# Mutating a minibinder against a transposase zinc-finger protein

The target is a transposase IS204/IS1001/IS1096/IS1165 zinc-finger domain-containing protein from Bacillales.

Target sequence: MNLSGIEELFTFDENVKVIHTLMESEKLFAVLKICSTHAQCPKCKRLSSSRHSRYARSVDDLPVSGHSVHLTILLQKWYCVNPECKTKIFTERLNWLSASSRKTDRLEKLIRKIGYSNNCLTAEKVCREMHIPISHDAILYRIKKEEPVQSKECPSRRTRGKDLEKNSTCPSPSERR

Starting binder, 73 residues: ESFEEKILELIDSEEDKENFRFFMKAAEKNPAFIPYMMMGIMAIFEDDPEKKKKAVEETKKRAEEILEKYENQ

Predicted complex (target, then binder):
């Protein structure tokens, strides 16, 4: 079976090579290799072309045609080549995936849009139907984390903050129940 | 170049290469092992030696269960 067209879905940047894709049940697995020839030290900003080793990250991505997408990403560690820098070994950074996240940036953006557009129970149901593996509490955490610094014009003015006191309910303007 | 060969090129340790070959054999016998094979790749590239040891042993145990089912003598 030729899956070359599916591989283009995971060409996040020019340094990504899709090694293999596999389907099992309602899951699509993809193994990606990062082929960068150099990386910038996060401390001293000097470029390094001296590789130390590889490491792996497990990351969820946008669902595809009824399949949840699970990435195994093989990245590189680098030696810092600046003798005046205290950093000895650093990990490469990606502009499509946050350093500590288990979800691609594009999946995170979708989850936030679903969470902001719906109450949390509805948001969880939408994610479930789309094969996005996230819990109600994880959605709520993401919404609360990005709450404005001061929001006297808060959307919950009609509800007087009652939705904020209900952990199971997002601040949704649904007046029909 | 096969998927197995591509991964083996990235593995430094001969012990880790043998473990990966074992995981591949299990996945060939039973596609239900594929998620565990992905965990095996994660385990092989784990930085923490204690986490690596535990993860590799767990994956090997699951692979052995699969292979015994198909190669029981």
């Amino acid at each position: 079976m030729n899956l070359s067209g599916i591989e283009e879905l995971f060409t996040f940047d020019e340094n990504v090579k899709v090694i293999h894709t596999l389907m099992e049940s309602e899951k699509l697995f993809a193994v990606l290799k990062i082929c960068s020839t150099h990386a910038q030290c996060p401390k001293c900003k000097r470029l390094s072309s001296s590789r130390h080793s590889r490491y792996a990250r497990s990351v969820d991505d946008l669902p595809v045609s009824g399949h949840s997408v699970h990435l195994t990403i093989l990245l590189q560690k680098w030696y810092c080549v600046n003798p005046e820098c205290k950093t000895k070994i650093f990990t490469e950074r990606l502009n499509w995936l946050s350093a500590s996240s288990r979800k691609t940036d594009r999946l995170e953006k979708l989850i936030r849009k679903i969470g902001y557009s719906n109450n949390c129970l509805t948001a969880e149901k939408v994610c479930r139907e789309m094969h996005i593996p996230i819990s109600h509490d994880a959605i709520l955490y993401r919404i609360k984390k990005e709450e404005p610094v001061q929001s006297k014009e808060c959307p919950s003015r009609r509800t007087r903050g009652k939705d904020l006191e209900k952990n199971s309910t997002c601040p949704s303007p649904s007046e029909r129940r | 170049e096969s998927f197995e060969e591509k991964i083996l090129e990235l593995i430094d340790s001969e012990e880790d290469k043998e473990n990966f070959r074992f995981f591949m054999k299990a996945a060939e016998k039973n596609p239900a092992f594929i998620p565990y094979m992905m965990m095996g790749i994660m385990a092989i590239f784990e930085d923490d030696p204690e986490k690596k040891k535990k993860a590799v042993e767990e994956t090997k145990k699951r692979a052995e269960e699969i292979l015994e089912k198909y190669e029981n003598q």

The site lies across target strands, where hydrophobic I19, L22, F29, V31 and L74 sit alongside charged K33, R54 and K77. The binder meets them with helix 1 (F3, K6, L10), helix 3 (I34, P35, M38, M42, F45) and the loop residue D47. All structures and outcomes here are computed rather than measured.

## F45→L

I'd call F45→L a heavy loser for predicted binding. In the starting design, this helix 3 ring rests against target R54, Y55 and L74; with leucine, the binder cannot be placed reliably. Leucine is also hydrophobic, so the ring's size or flatness probably matters.

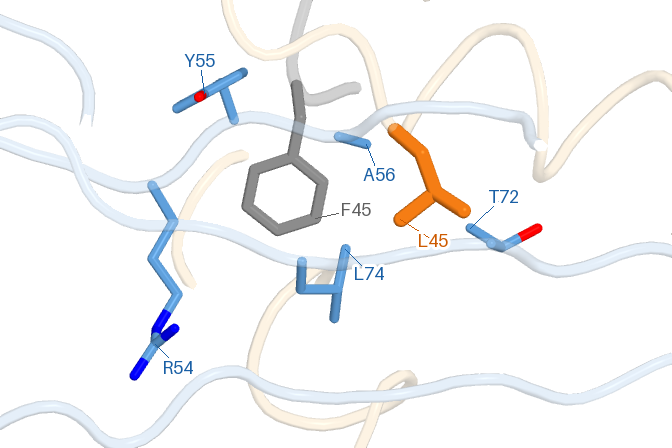
F45→L overlaid on the earlier pose, with the old side chain gray, the new one orange and target R54, Y55 and L74 blue. In every panel, a dashed line is a polar contact in that particular model; the text follows the consensus of the predictions, so the two can differ.

## F3→N and I41→V

The binder bearing F3→N and I41→V is predicted to stick far worse than the starting design. In helix 1, F3 covers target I19, H20 and V31, while I41 in helix 3 grazes target T72 and L74. The variant has no dependable binding mode. Trading a ring for a small amide is the likelier cause, but the two mutations are not separated.

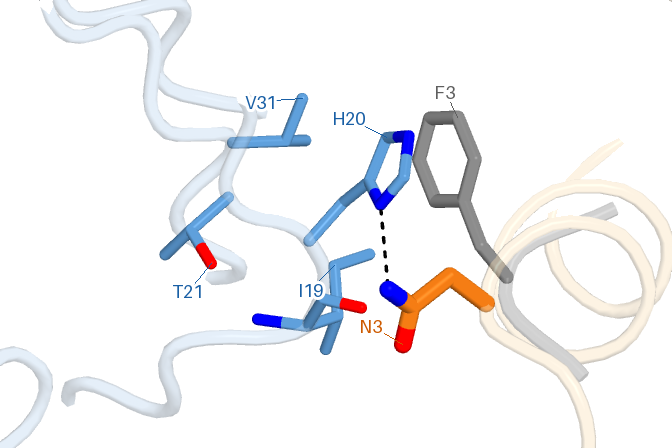
F3→N beside target I19, H20 and V31.

## M42→L

For the M42→L variant, predicted binding is about level with the starting design. Both side chains reach from helix 3 to target A56, R57 and S58, so one hydrophobic residue seems to stand in for the other. The mutation is not kept.

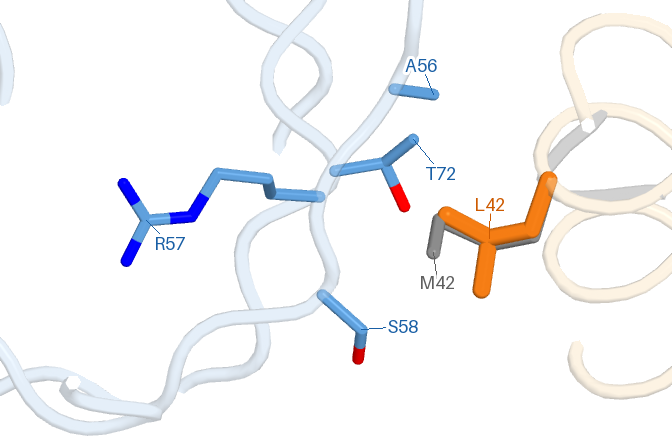
M42→L with target A56, R57 and S58.

## L10→F and I41→Y

As a result of L10→F and I41→Y, predicted affinity falls sharply. L10 in helix 1 lies against target K33 and R54, and binder I41 skims target T72 and L74. With both enlarged, no convincing complex emerges. The rings may crowd the interface, though either could be responsible.

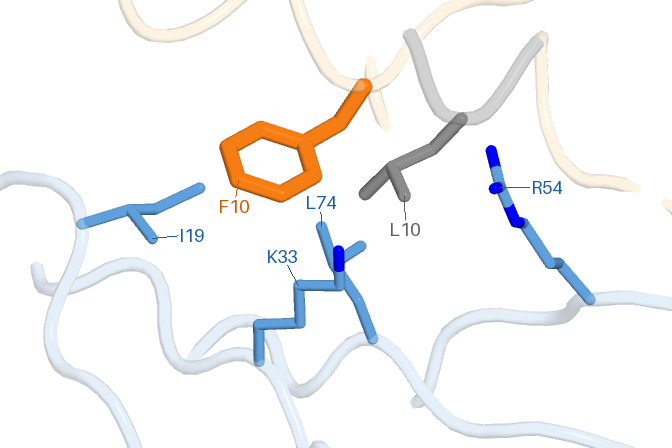
L10→F near target K33, R54 and L74.

## M39→A and D48→N

I'd call M39→A with D48→N a winner for predicted binding. Neither binder position, 39 in helix 3 or 48 in the loop, touches the target consistently before or after, so contacts do not explain the gain. Both mutations carry forward in the best design so far, their separate contributions unknown.

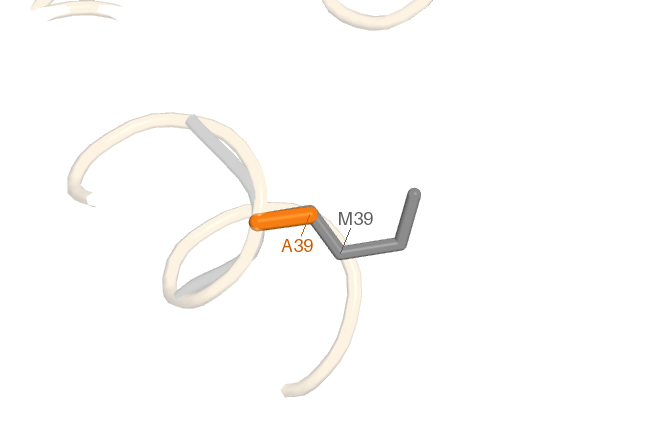
M39→A, with no target residue close enough to draw.

## I7→L and P31→L

With I7→L and P31→L, the binder is expected to stick less well than the best design so far. In helix 1, I7 brushes target I19, V31 and L74, whereas leucine settles on I19 alone. Position 31 in helix 3 stays in faint contact with target E24.

Elsewhere, binder F45 gains a backbone hydrogen bond to target A56, and binder D47 leans on target Y55 and K77, but binder P35 leaves target F29. The binder may have shifted unfavorably, and neither mutation can be singled out.

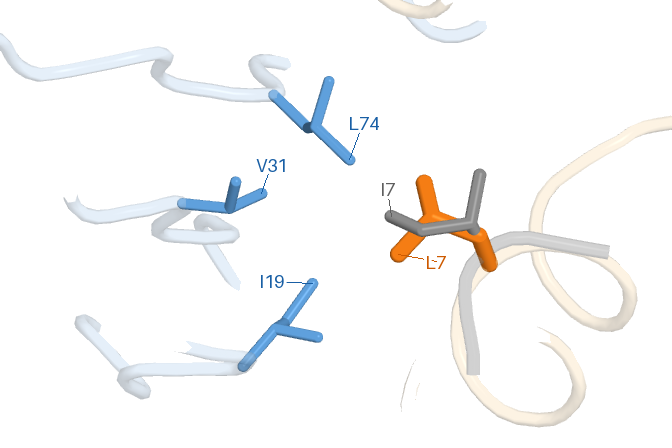
I7→L among target I19, V31 and L74.

## I34→H

Modelled binding for I34→H shows rough parity with the best design so far. Isoleucine in helix 3 contacts target L22 and F29, while the more polar histidine keeps only L22. A new contact between binder P35 and target E24 may compensate. Isoleucine stays.

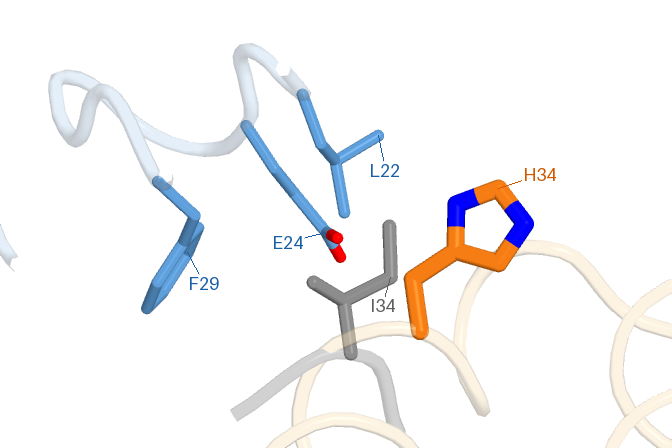
I34→H beside target L22, E24 and F29.

## M42→E

With M42→E, computed affinity decreases. Methionine's packing against target A56, R57 and S58 gives way to a hydrogen bond with S58 and a salt bridge with target R102. A carboxylate must shed water to enter an interface, and these bonds may not repay that cost and the lost packing.

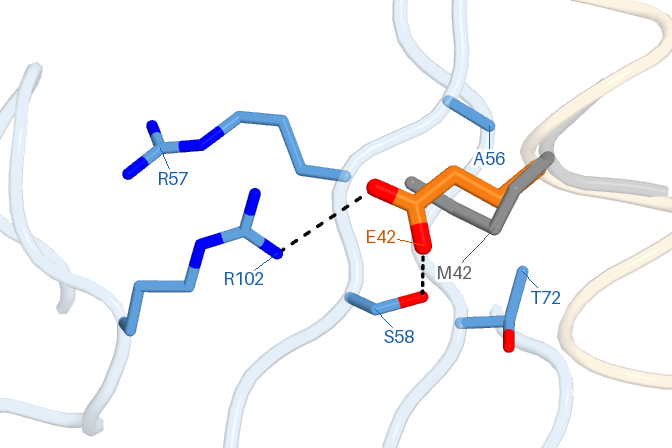
M42→E with target A56, R57, S58 and R102.

## F45→I

I'd call F45→I a loser for modelled binding, by a wide margin. Without the ring against target R54, Y55 and L74, the binder's placement becomes uncertain. Like leucine, isoleucine seems unable to replace a broad aromatic face.

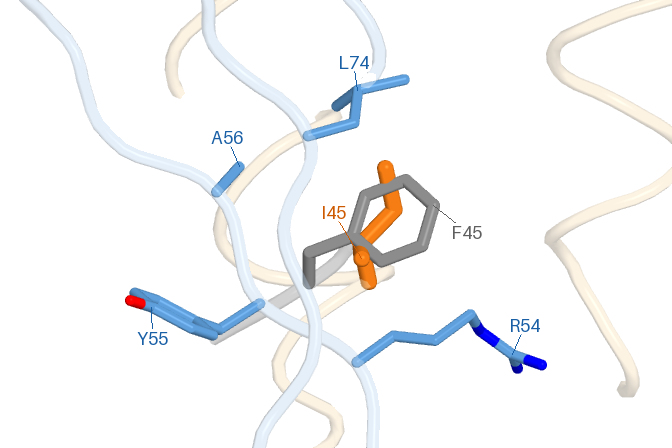
F45→I near target R54, Y55 and L74.

## A32→R

The binder bearing A32→R is predicted to stick about as well as the best design so far. Either residue at this helix 3 position only grazes target E24. Opposite charges are now close, yet no salt bridge appears, and alanine is retained.

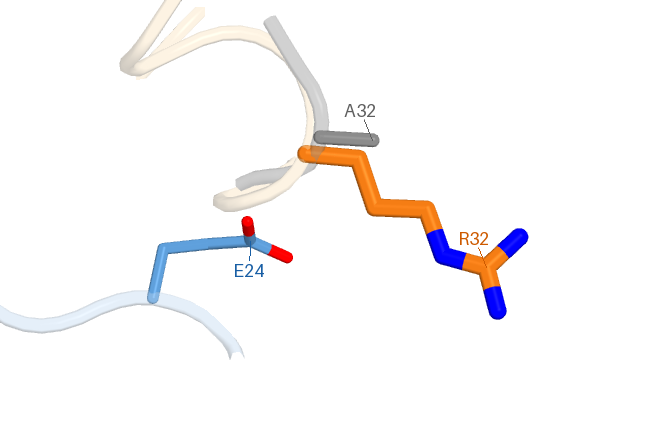
A32→R beside target E24.

## M42→N

For M42→N, the result is a large loss in predicted binding. Asparagine hydrogen-bonds to target S58 but gives up methionine's packing along target A56 to S58. As with glutamate, a polar bond seems a poor exchange for nonpolar contact, and here no salt bridge is available to soften the loss.

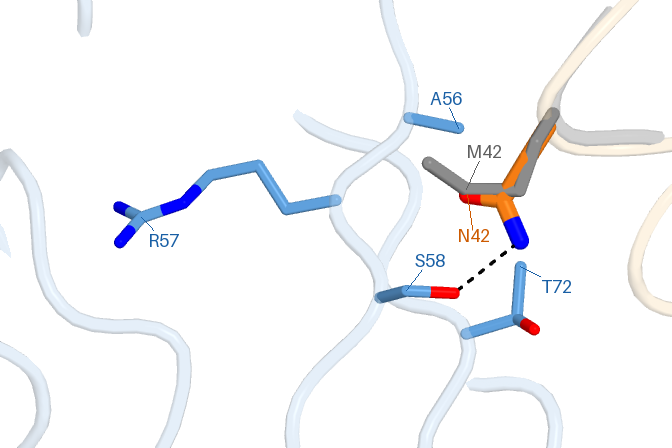
M42→N with target A56, R57 and S58.

## F45→L alongside A39 and N48

When F45→L is made in the best design so far, expected affinity again drops steeply. Removing the ring from target R54, Y55 and L74 leaves no trustworthy arrangement of the complex. The binder's A39 and N48 do not rescue it.

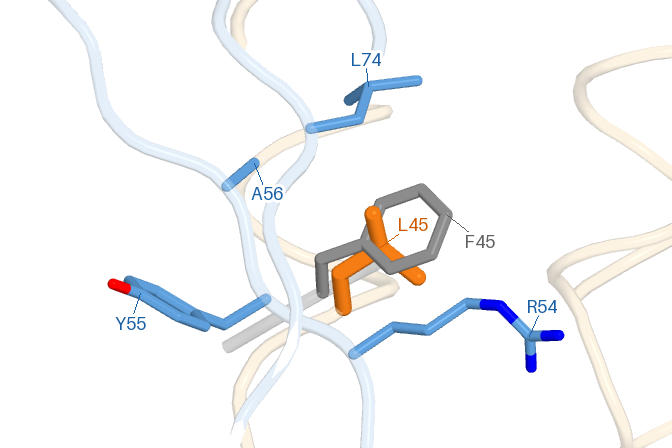
F45→L beside target R54, Y55, A56 and L74.

## P31→K and F45→N

I'd call P31→K with F45→N a major loser for predicted binding. Binder P31 has only a glancing contact with target E24, whereas binder F45 sits against target R54, Y55 and L74. The variant finds no reliable position. The other mutations at 45 make that change the main suspect, though the lysine may contribute.

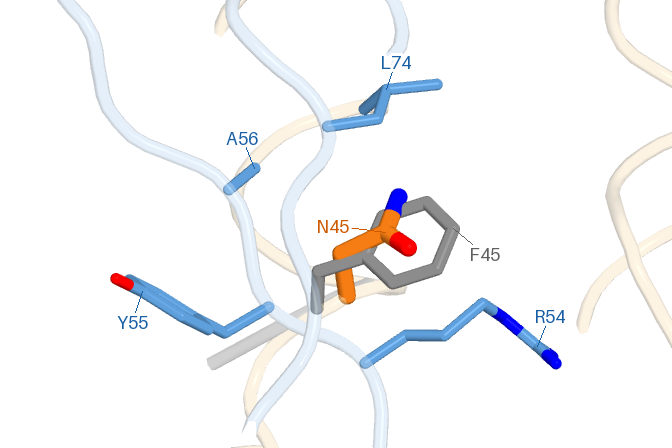
F45→N near target R54, Y55 and L74.

## M38→N

The M38→N binder is expected to hold the target more weakly than the best design so far. From helix 3, methionine lies across target L22, F29 and V31; asparagine merely brushes target F29 and T72. Binder I34 and P35 lose F29 too, suggesting that the long nonpolar side chain helps seat its neighbors on this hydrophobic patch.

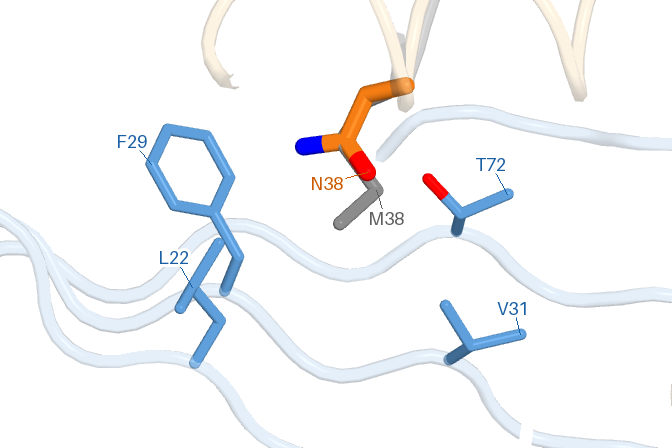
M38→N with target L22, F29, V31 and T72.

## M42→V

For M42→V, predicted binding shows a gain over the best design so far. Valine keeps the contact with target A56 and gives up R57 and S58, while binder P31 and I34 come to rest against target E24. A compact hydrophobic residue may let helix 3 sit more favorably. The mutation carries forward.

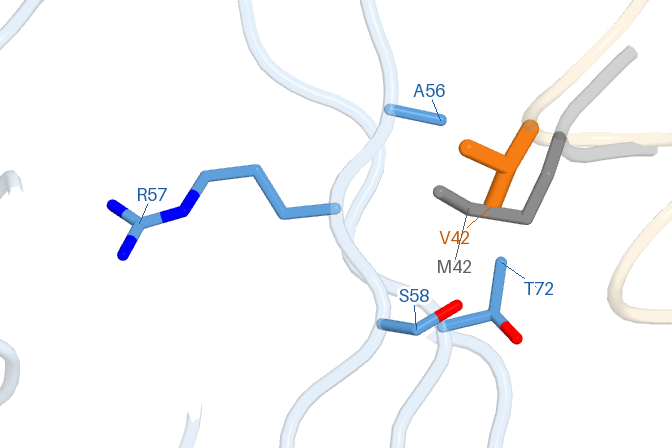
M42→V beside target A56, R57 and S58.

## I7→M

As a result of I7→M, predicted affinity increases. In the best design so far, isoleucine only just reaches target V31 and L74, whereas methionine presses against L74. Its longer, flexible chain probably spans the gap from helix 1 more easily. This mutation is also kept.

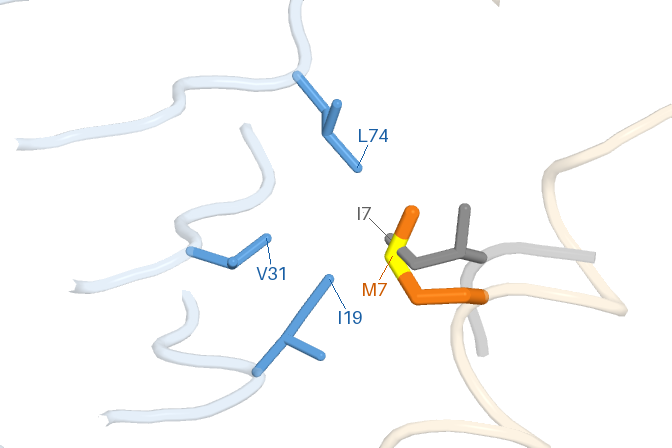
I7→M among target I19, V31 and L74.

## M7→G

I'd call M7→G a severe loser for computed binding. The side chain that met target L74 is gone, and the binder can no longer be positioned with confidence. Glycine may also loosen helix 1 by making the backbone more flexible. Methionine stays.

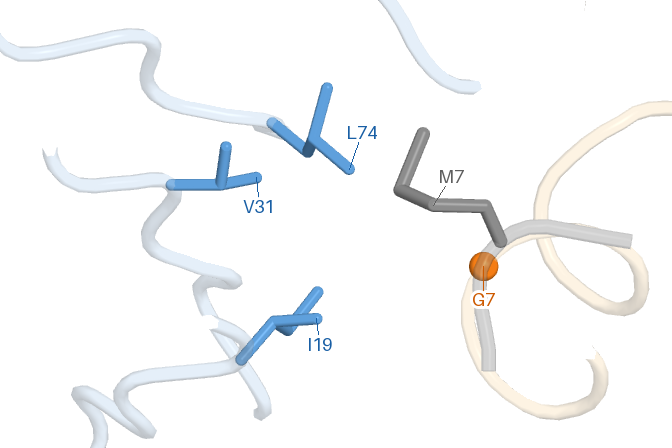
M7→G overlaid on the earlier pose, with target I19, V31 and L74.

## The final design

The best design overall carries I7→M, M39→A, M42→V and D48→N. It is predicted to bind far better than the start, with a confidently modelled interface.

Final sequence: ESFEEKMLELIDSEEDKENFRFFMKAAEKNPAFIPYMMAGIVAIFEDNPEKKKKAVEETKKRAEEILEKYENQ

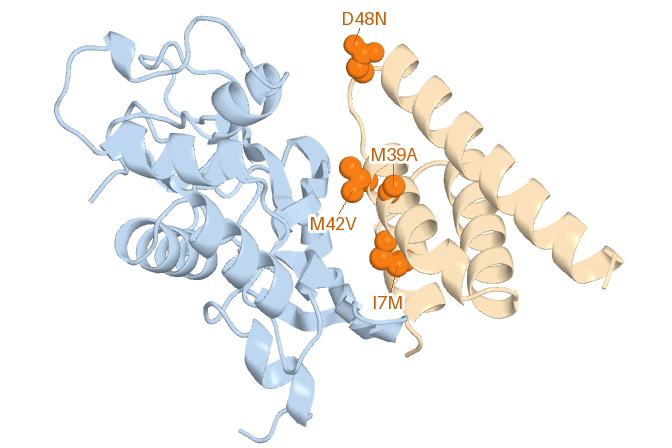
The final complex, with the target pale blue, the binder pale orange and side chains that differ from the start as orange spheres.

## What this target wants from a binder

The predictions favor two helices presenting mostly nonpolar side chains to the target's strands. On helix 3, they favor phenylalanine at 45 against target R54, Y55, A56 and L74, and methionine at 38 over target L22, F29 and V31. Binder position 42 does best with compact, hydrophobic valine beside target A56. On helix 1, position 7 does best with methionine, which reaches target L74.

Binder F3, K6, L10, I34, P35 and I41 complete the packing, and binder D47 forms a salt bridge with target K77. Of these, only I34 is mutated alone, and it tolerates histidine. Paired mutations argue for caution at binder positions 3, 10 and 41, and for keeping A39 and N48 together despite their lack of steady contacts.

The predictions disfavor smaller nonaromatic residues at binder position 45, glycine at 7, and polar replacements at 38 or 42, even when those at 42 add a hydrogen bond or salt bridge.